# Fitting a nanobody to a helix of a DUF3168 protein

The starting design was a nanobody that lay along a helix of its target, a DUF3168 domain-containing protein from Sphingosinicellaceae.

Target sequence: MRPLGNHIHAAILRAIGDSGAFDATDREKPTLTVESMQSTDWASATFIGATHDFNLRITGSRHSVAAALCLLVGNLPDRNIPIAGHIVAEVAVIPGTQYTIGNDMIANSLTVNVLTIMD

Starting nanobody: QVQLVESGGGLVQAGGSLRLSCTASGRDFGFDINAWFRQAPGKEREFLATVYGDPGSVYYMDSVKGRFTISRDKGKNTVYLQMDSLKPEDTAVYYCTALDLSDDGPFYWGQGTQVTVSS

The predicted pose of the binder on its target:
Amino acid sequence: MRPLGNHIHAAILRAIGDSGAFDATDREKPTLTVESMQSTDWASATFIGATHDFNLRITGSRHSVAAALCLLVGNLPDRNIPIAGHIVAEVAVIPGTQYTIGNDMIANSLTVNVLTIMD
Amino acid sequence: QVQLVESGGGLVQAGGSLRLSCTASGRDFGFDINAWFRQAPGKEREFLATVYGDPGSVYYMDSVKGRFTISRDKGKNTVYLQMDSLKPEDTAVYYCTALDLSDDGPFYWGQGTQVTVSS
């Protein structure tokens, strides 16, 4: 059993970053910013785990942000995300507010909510 | 209730072309983003292309760039994927998708249309 909860956050952030939507060396791809992360312990009669909220912002050209939103909303909930000692039971991706920031650039907020269960 | 229905799939020889259509029903087709995905047997679902906004900004993944063209006819509630220079690796079920960036708008998926490219 691993004592550190931050390996869960690292694994989830890696899955988001490795989605195909982001590449820091590619100017045609948007930038991902992590604005906050928090976890809340969760228990039912059968399971012990946590919910994890990732508040993110995606910045880029309109088409690059649209592609990233499609990739994350469309594919991330169905991906297998292996985390030692835990099962990812549910992933929800919720787009938020979009802003124009100038120079043909936009930003879109995004929440990723993950339910994990101790294995 | 919104339904997305793909058509135009089938069997084609390598080097050939197909045009997929996706028609929305159940309400006006006012989605912010339309996209195409595909899934080959035993593989993860792959994002291909998206069109966003009016007059429509487009984005293509490298695997299909230069061979596939996404377009949208808002008057006909229809999104198209023109596929040229088809390869056996393009064999998959192709899915039309739509995303409304307003609050509470779901990510809509079509039922899929099979494309089979023979060598």

All structures here, and every gain, loss or tie, were computed rather than measured. Numbering is sequential along each chain, not an antibody scheme.

The binder's CDR2 sat by target Arg62 and His63, while CDR1 and framework Phe37 and Phe47 covered the stretch around target Cys70. Further along, CDR3 met target Val73 and Gly74, and framework Arg45 formed a salt bridge with target Asp78. Each trial changed the binder and was compared with the reference, the best design up to that point.

## CDR2 and the His63 end of the helix

The first trial, T50Y, replaced a threonine resting on target Ala66 and Ala67. Given this change, the model expected greatly diminished binding. No reliable pose emerged, probably because the ring had no room so close to the helix.

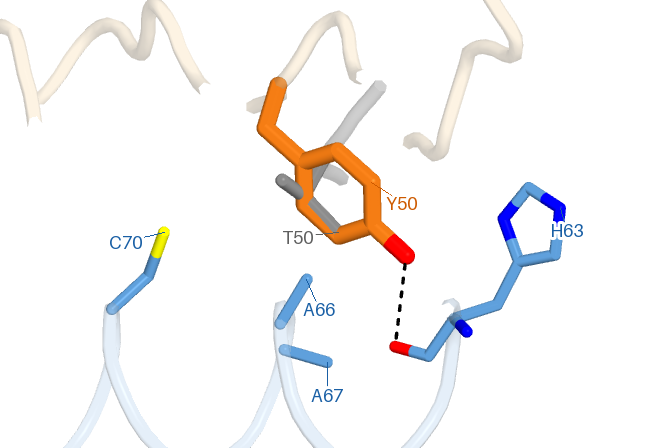
T50Y by target Ala66 and Ala67, with the old side chain gray, the new one orange and target residues blue. Throughout, dashed lines are the polar contacts of just the one model drawn; the description keeps to bonds found in a majority of the models.

S57D replaced a serine hydrogen-bonded to target His63. Checked in silico, it looked like a large upgrade and became the reference. Asp57 packed against His63 without that hydrogen bond. Its negative charge may have suited the histidine and nearby target Arg62.

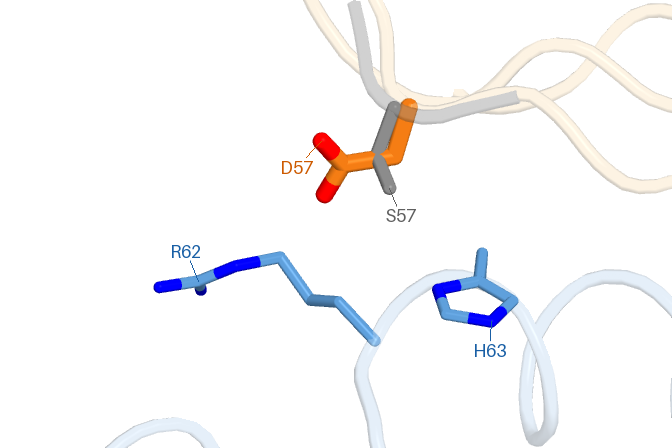
S57D by target Arg62 and His63.

Y52W enlarged a ring that touched target Arg62 and Ala66 and hydrogen-bonded to Gln98. With it introduced, the predicted verdict was impairment, and it was dropped. Tryptophan also reached target Val65 and Ile106, but perhaps that did not repay the lost hydrogen bond.

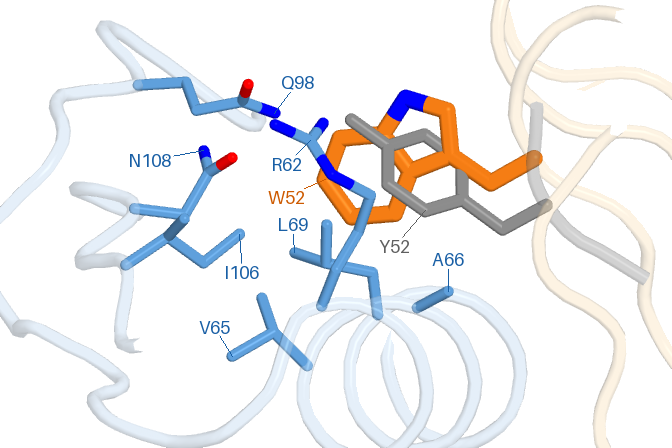
Y52W among target Arg62, Val65, Gln98 and Ile106.

Y52W/P55E/V58G combined that swap with changes at Pro55, which had no stable contact, and Val58, which grazed target His63. Scoring suggested better binding, and all three were kept. Trp52 added a backbone hydrogen bond to target His63, and Glu55 brushed target Arg62 and His63. Since Y52W alone had lost ground, one or both companions presumably helped, perhaps by letting the loop settle.

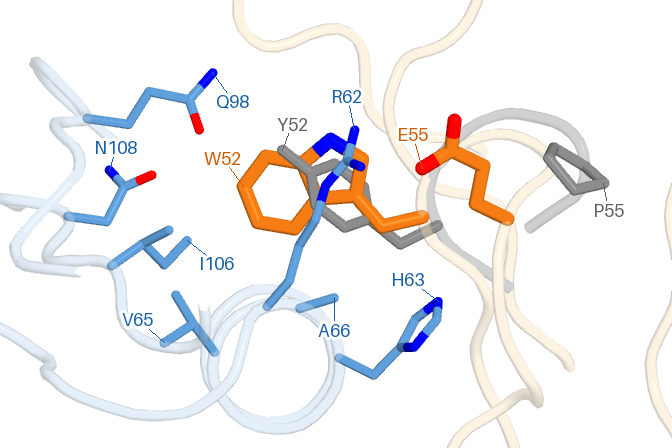
Y52W and P55E near target Arg62, His63 and Gln98.

D57S restored serine where aspartate now had a backbone hydrogen bond to target His63. Given this reversal, the model expected diminished binding, so Asp57 stayed. Serine only skimmed His63, which again suggested a preference for aspartate.

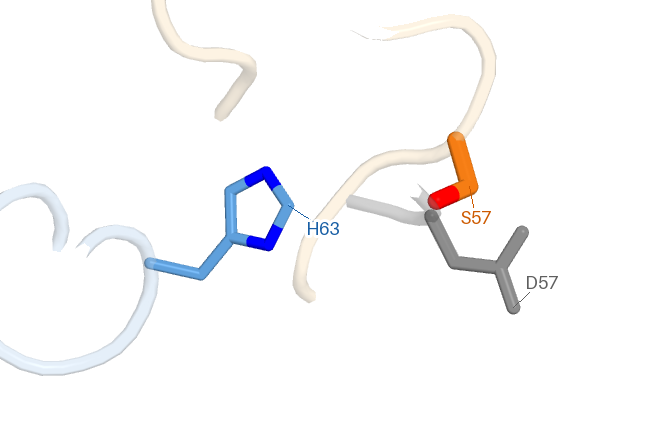
D57S beside target His63.

G53R/D57E/Y59L changed a glycine grazing target Arg62, the aspartate bonded to target His63, and a tyrosine covering target His63, Ser64 and Ala67. The in silico check pointed to a downgrade, and the reference stood. Glu57 kept the backbone bond, but Leu59 touched only His63 and Arg53 found no lasting partner. Lost coverage or positive charge near target Arg62 could have been responsible.

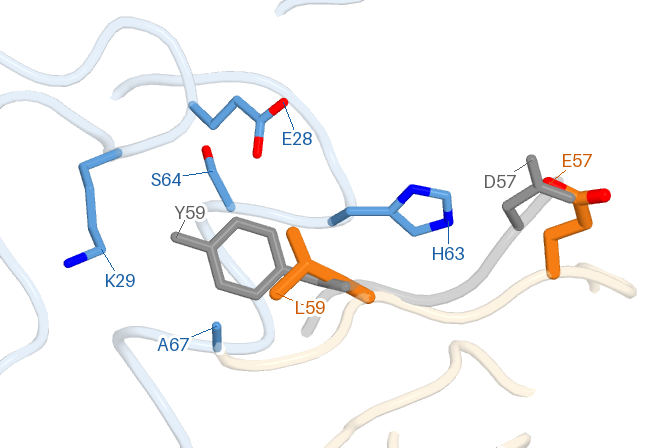
Y59L and D57E near target His63, Ser64 and Ala67.

## The middle of the helix and the CDR3 edge

I33T/T50I/Y59F altered Ile33 on target Ala66, Thr50 on target Ala66 and Ala67, and Tyr59 on target His63, Ser64 and Ala67. With these introduced, the computed verdict was severe impairment, and the set was discarded. The binder could not be placed reliably, so contacts offered no explanation.

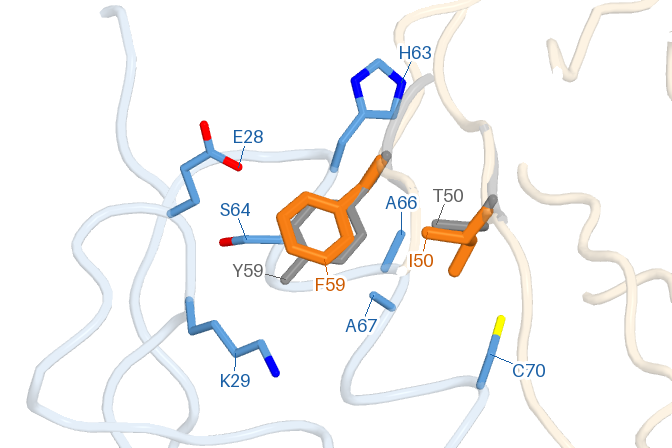
Y59F and T50I laid onto the earlier design's pose, near target His63, Ala66 and Ala67.

S102V/G105P/P106A changed CDR3 residues that had no persistent target contact. Scoring suggested better binding, and the set joined the reference. Pro105 now lay against target Pro95, while Val102 and Ala106 stayed clear. The nonpolar contact or a reshaped loop may have helped, though no change was tested alone.

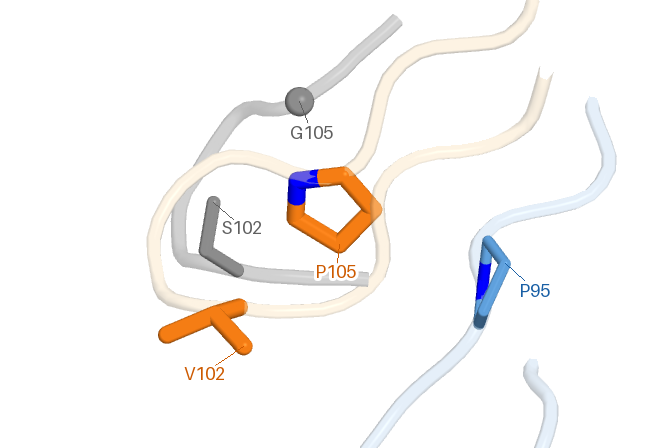
G105P and S102V with target Pro95.

T50N/L101W/F107I changed Thr50 over the two target alanines, Leu101 on target Leu69 and Pro95, and Phe107 on target Cys70, Val73 and Gly74. Given these, the model expected much weaker binding, and none was kept. Asn50 merely grazed target His63, Trp101 met target Leu69 and Gln98, and Ile107 held only Val73. Binder Ala35, Phe37 and Arg45 also lost contacts, suggesting that the whole face had shifted.

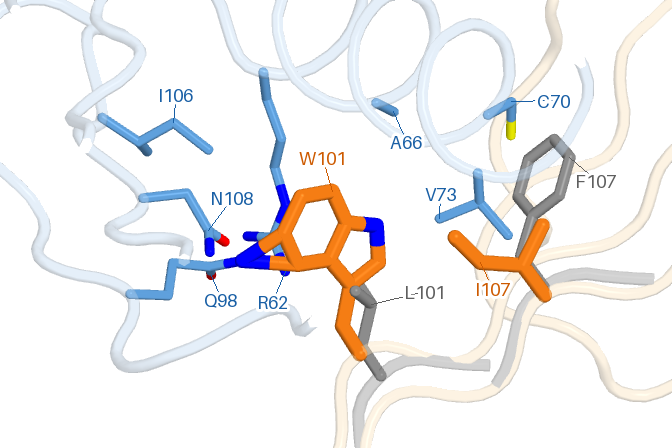
L101W and F107I, with the old binder laid onto the new pose, near target Cys70, Val73 and Gln98.

T50K put lysine in place of the threonine facing target Ala66 and Ala67. In silico it looked like a major downgrade, so Thr50 stayed. There was no dependable pose, and a long, charged side chain probably fitted poorly against those methyl groups.

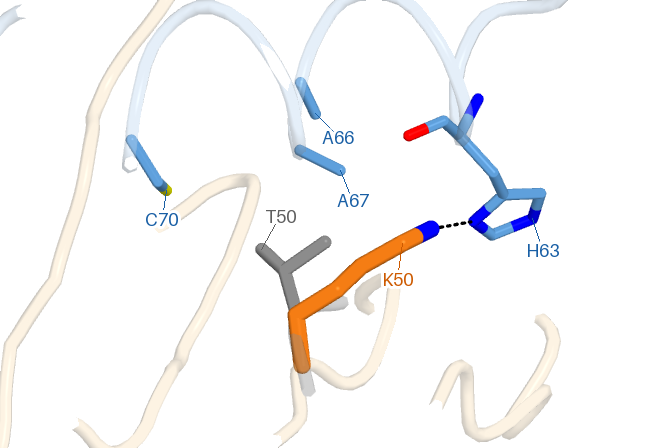
T50K by target Ala66, Ala67 and Cys70.

## Side chains along the helix face

W52R/Y59F/F107S changed three aromatics: Trp52 between the target helix and Gln98 and Ile106, Tyr59 around target His63, and Phe107 around target Val73. Once they were introduced, the prediction was severe impairment, and the reference held. No trustworthy pose remained. Losing two large nonpolar surfaces was a plausible cause.

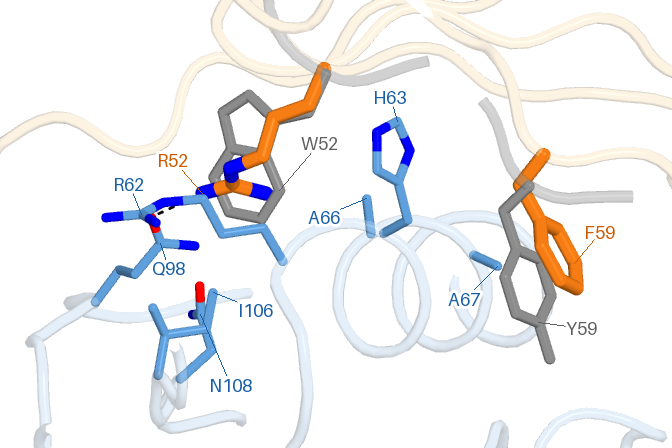
W52R and Y59F near target Arg62, His63, Ala67 and Ile106.

I33K replaced the isoleucine touching target Ala66. Scoring suggested far poorer binding, and Ile33 was retained. The model found no convincing placement, likely because burying a charge on this nonpolar patch was costly.

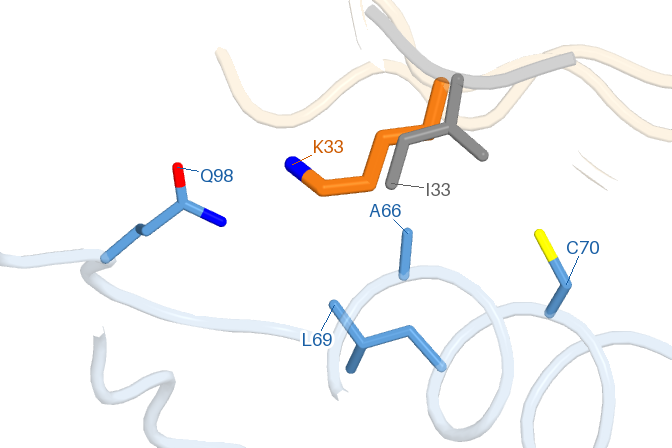
I33K near target Ala66, Leu69 and Cys70.

Y59P removed the aromatic ring lying over target His63, Ser64 and Ala67. Given proline, the model expected essentially unaltered binding, and the reference kept tyrosine. Pro59 still touched His63 and Ala67, while binder Glu55 gained contacts with target Arg62 and His63, possibly offsetting packing lost elsewhere.

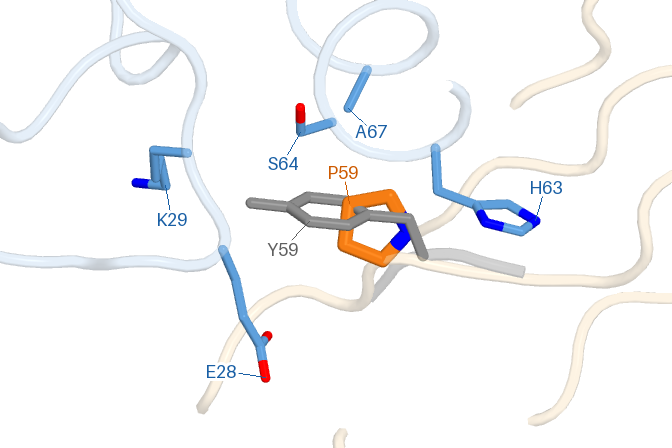
Y59P by target His63, Ser64 and Ala67.

I33F/T50M/W52Q changed three residues that all touched target Ala66. Checked computationally, it looked like a steep downgrade and was dropped. No pose was credible. Crowding at binder positions 33 and 50 or loss of the tryptophan could each have contributed.

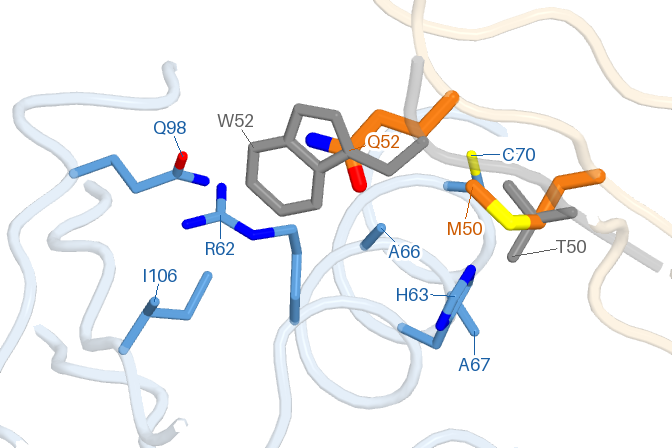
W52Q and T50M near target Arg62, Ala66 and Ala67.

## The patch around Cys70 and Val73

D28T/G53S/F107L changed two residues without steady contacts, plus the phenylalanine on target Cys70, Val73 and Gly74. With these in place, the predicted verdict was little change, and they were not adopted. Thr28 and Ser53 stayed off the target, and Leu107 touched only Val73. A new salt bridge from binder Asp54 to target Arg62 may have compensated.

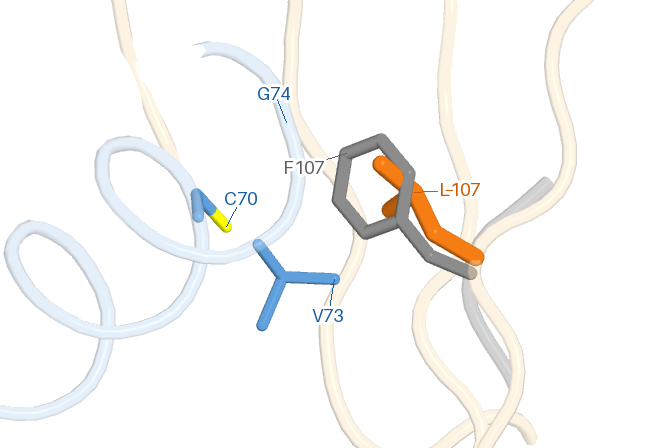
F107L by target Cys70, Val73 and Gly74.

F107M changed only that phenylalanine on target Cys70, Val73 and Gly74. Scoring suggested better binding, and it became the reference. Methionine kept those partners, while binder Ile33 gained target Cys70 and binder Leu99 gained target Val73. A flexible side chain may have let its neighbours pack closer.

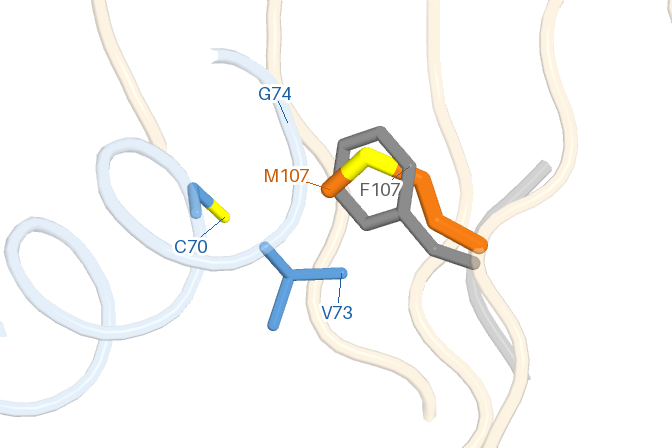
F107M by target Cys70, Val73 and Gly74.

I33D/D54E/L99I altered Ile33 on target Ala66, Leu69 and Cys70, Asp54 with no stable partner, and Leu99 on target Leu69 and Val73. Given this set, the model expected sharply diminished binding, and it was discarded. No reliable pose emerged. Charge at position 33 was a suspect, as with I33K, but was not isolated here.

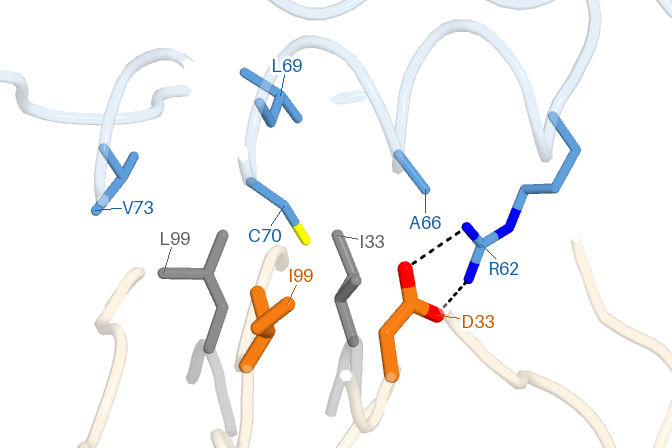
I33D and L99I near target Ala66, Leu69, Cys70 and Val73.

## The whole interface

The best design carried Y52W/P55E/S57D/V58G/S102V/G105P/P106A/F107M. It was predicted to bind far better than the start, with a confidently modelled interface.

Final sequence: QVQLVESGGGLVQAGGSLRLSCTASGRDFGFDINAWFRQAPGKEREFLATVWGDEGDGYYMDSVKGRFTISRDKGKNTVYLQMDSLKPEDTAVYYCTALDLVDDPAMYWGQGTQVTVSS

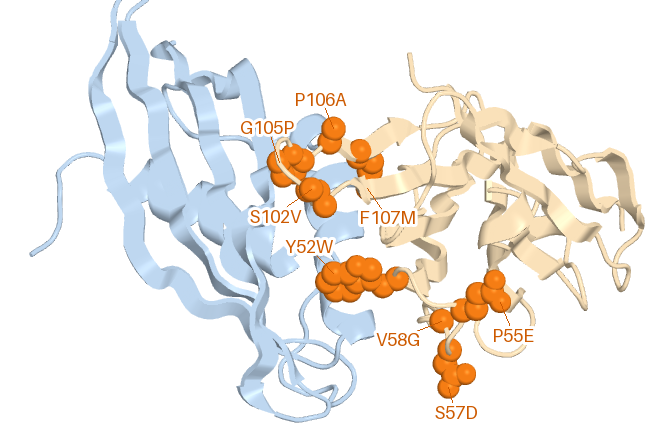
The final complex, with the target pale blue, the binder pale orange and side chains that differ from the start as orange spheres.

The predictions favored a close, mostly nonpolar fit along the target helix from Ala66 to Gly74. Binder Ile33 and the small Thr50 were central: every variant that altered either fared far worse, including lysine alone at either site and tyrosine alone at 50. Framework Phe37, Arg45, Phe47 and Trp109 also contacted the helix but were never varied.

Near target Arg62 and His63, the predictions favored binder Asp57 over serine, and Trp52 only when accompanied by P55E/V58G. Position 59 tolerated losing its aromatic ring. In CDR3, they preferred a flexible, hydrophobic Met107 and the altered loop that brought Pro105 onto target Pro95. What they most clearly advised against was charge at binder positions 33 and 50, or extra bulk at 50.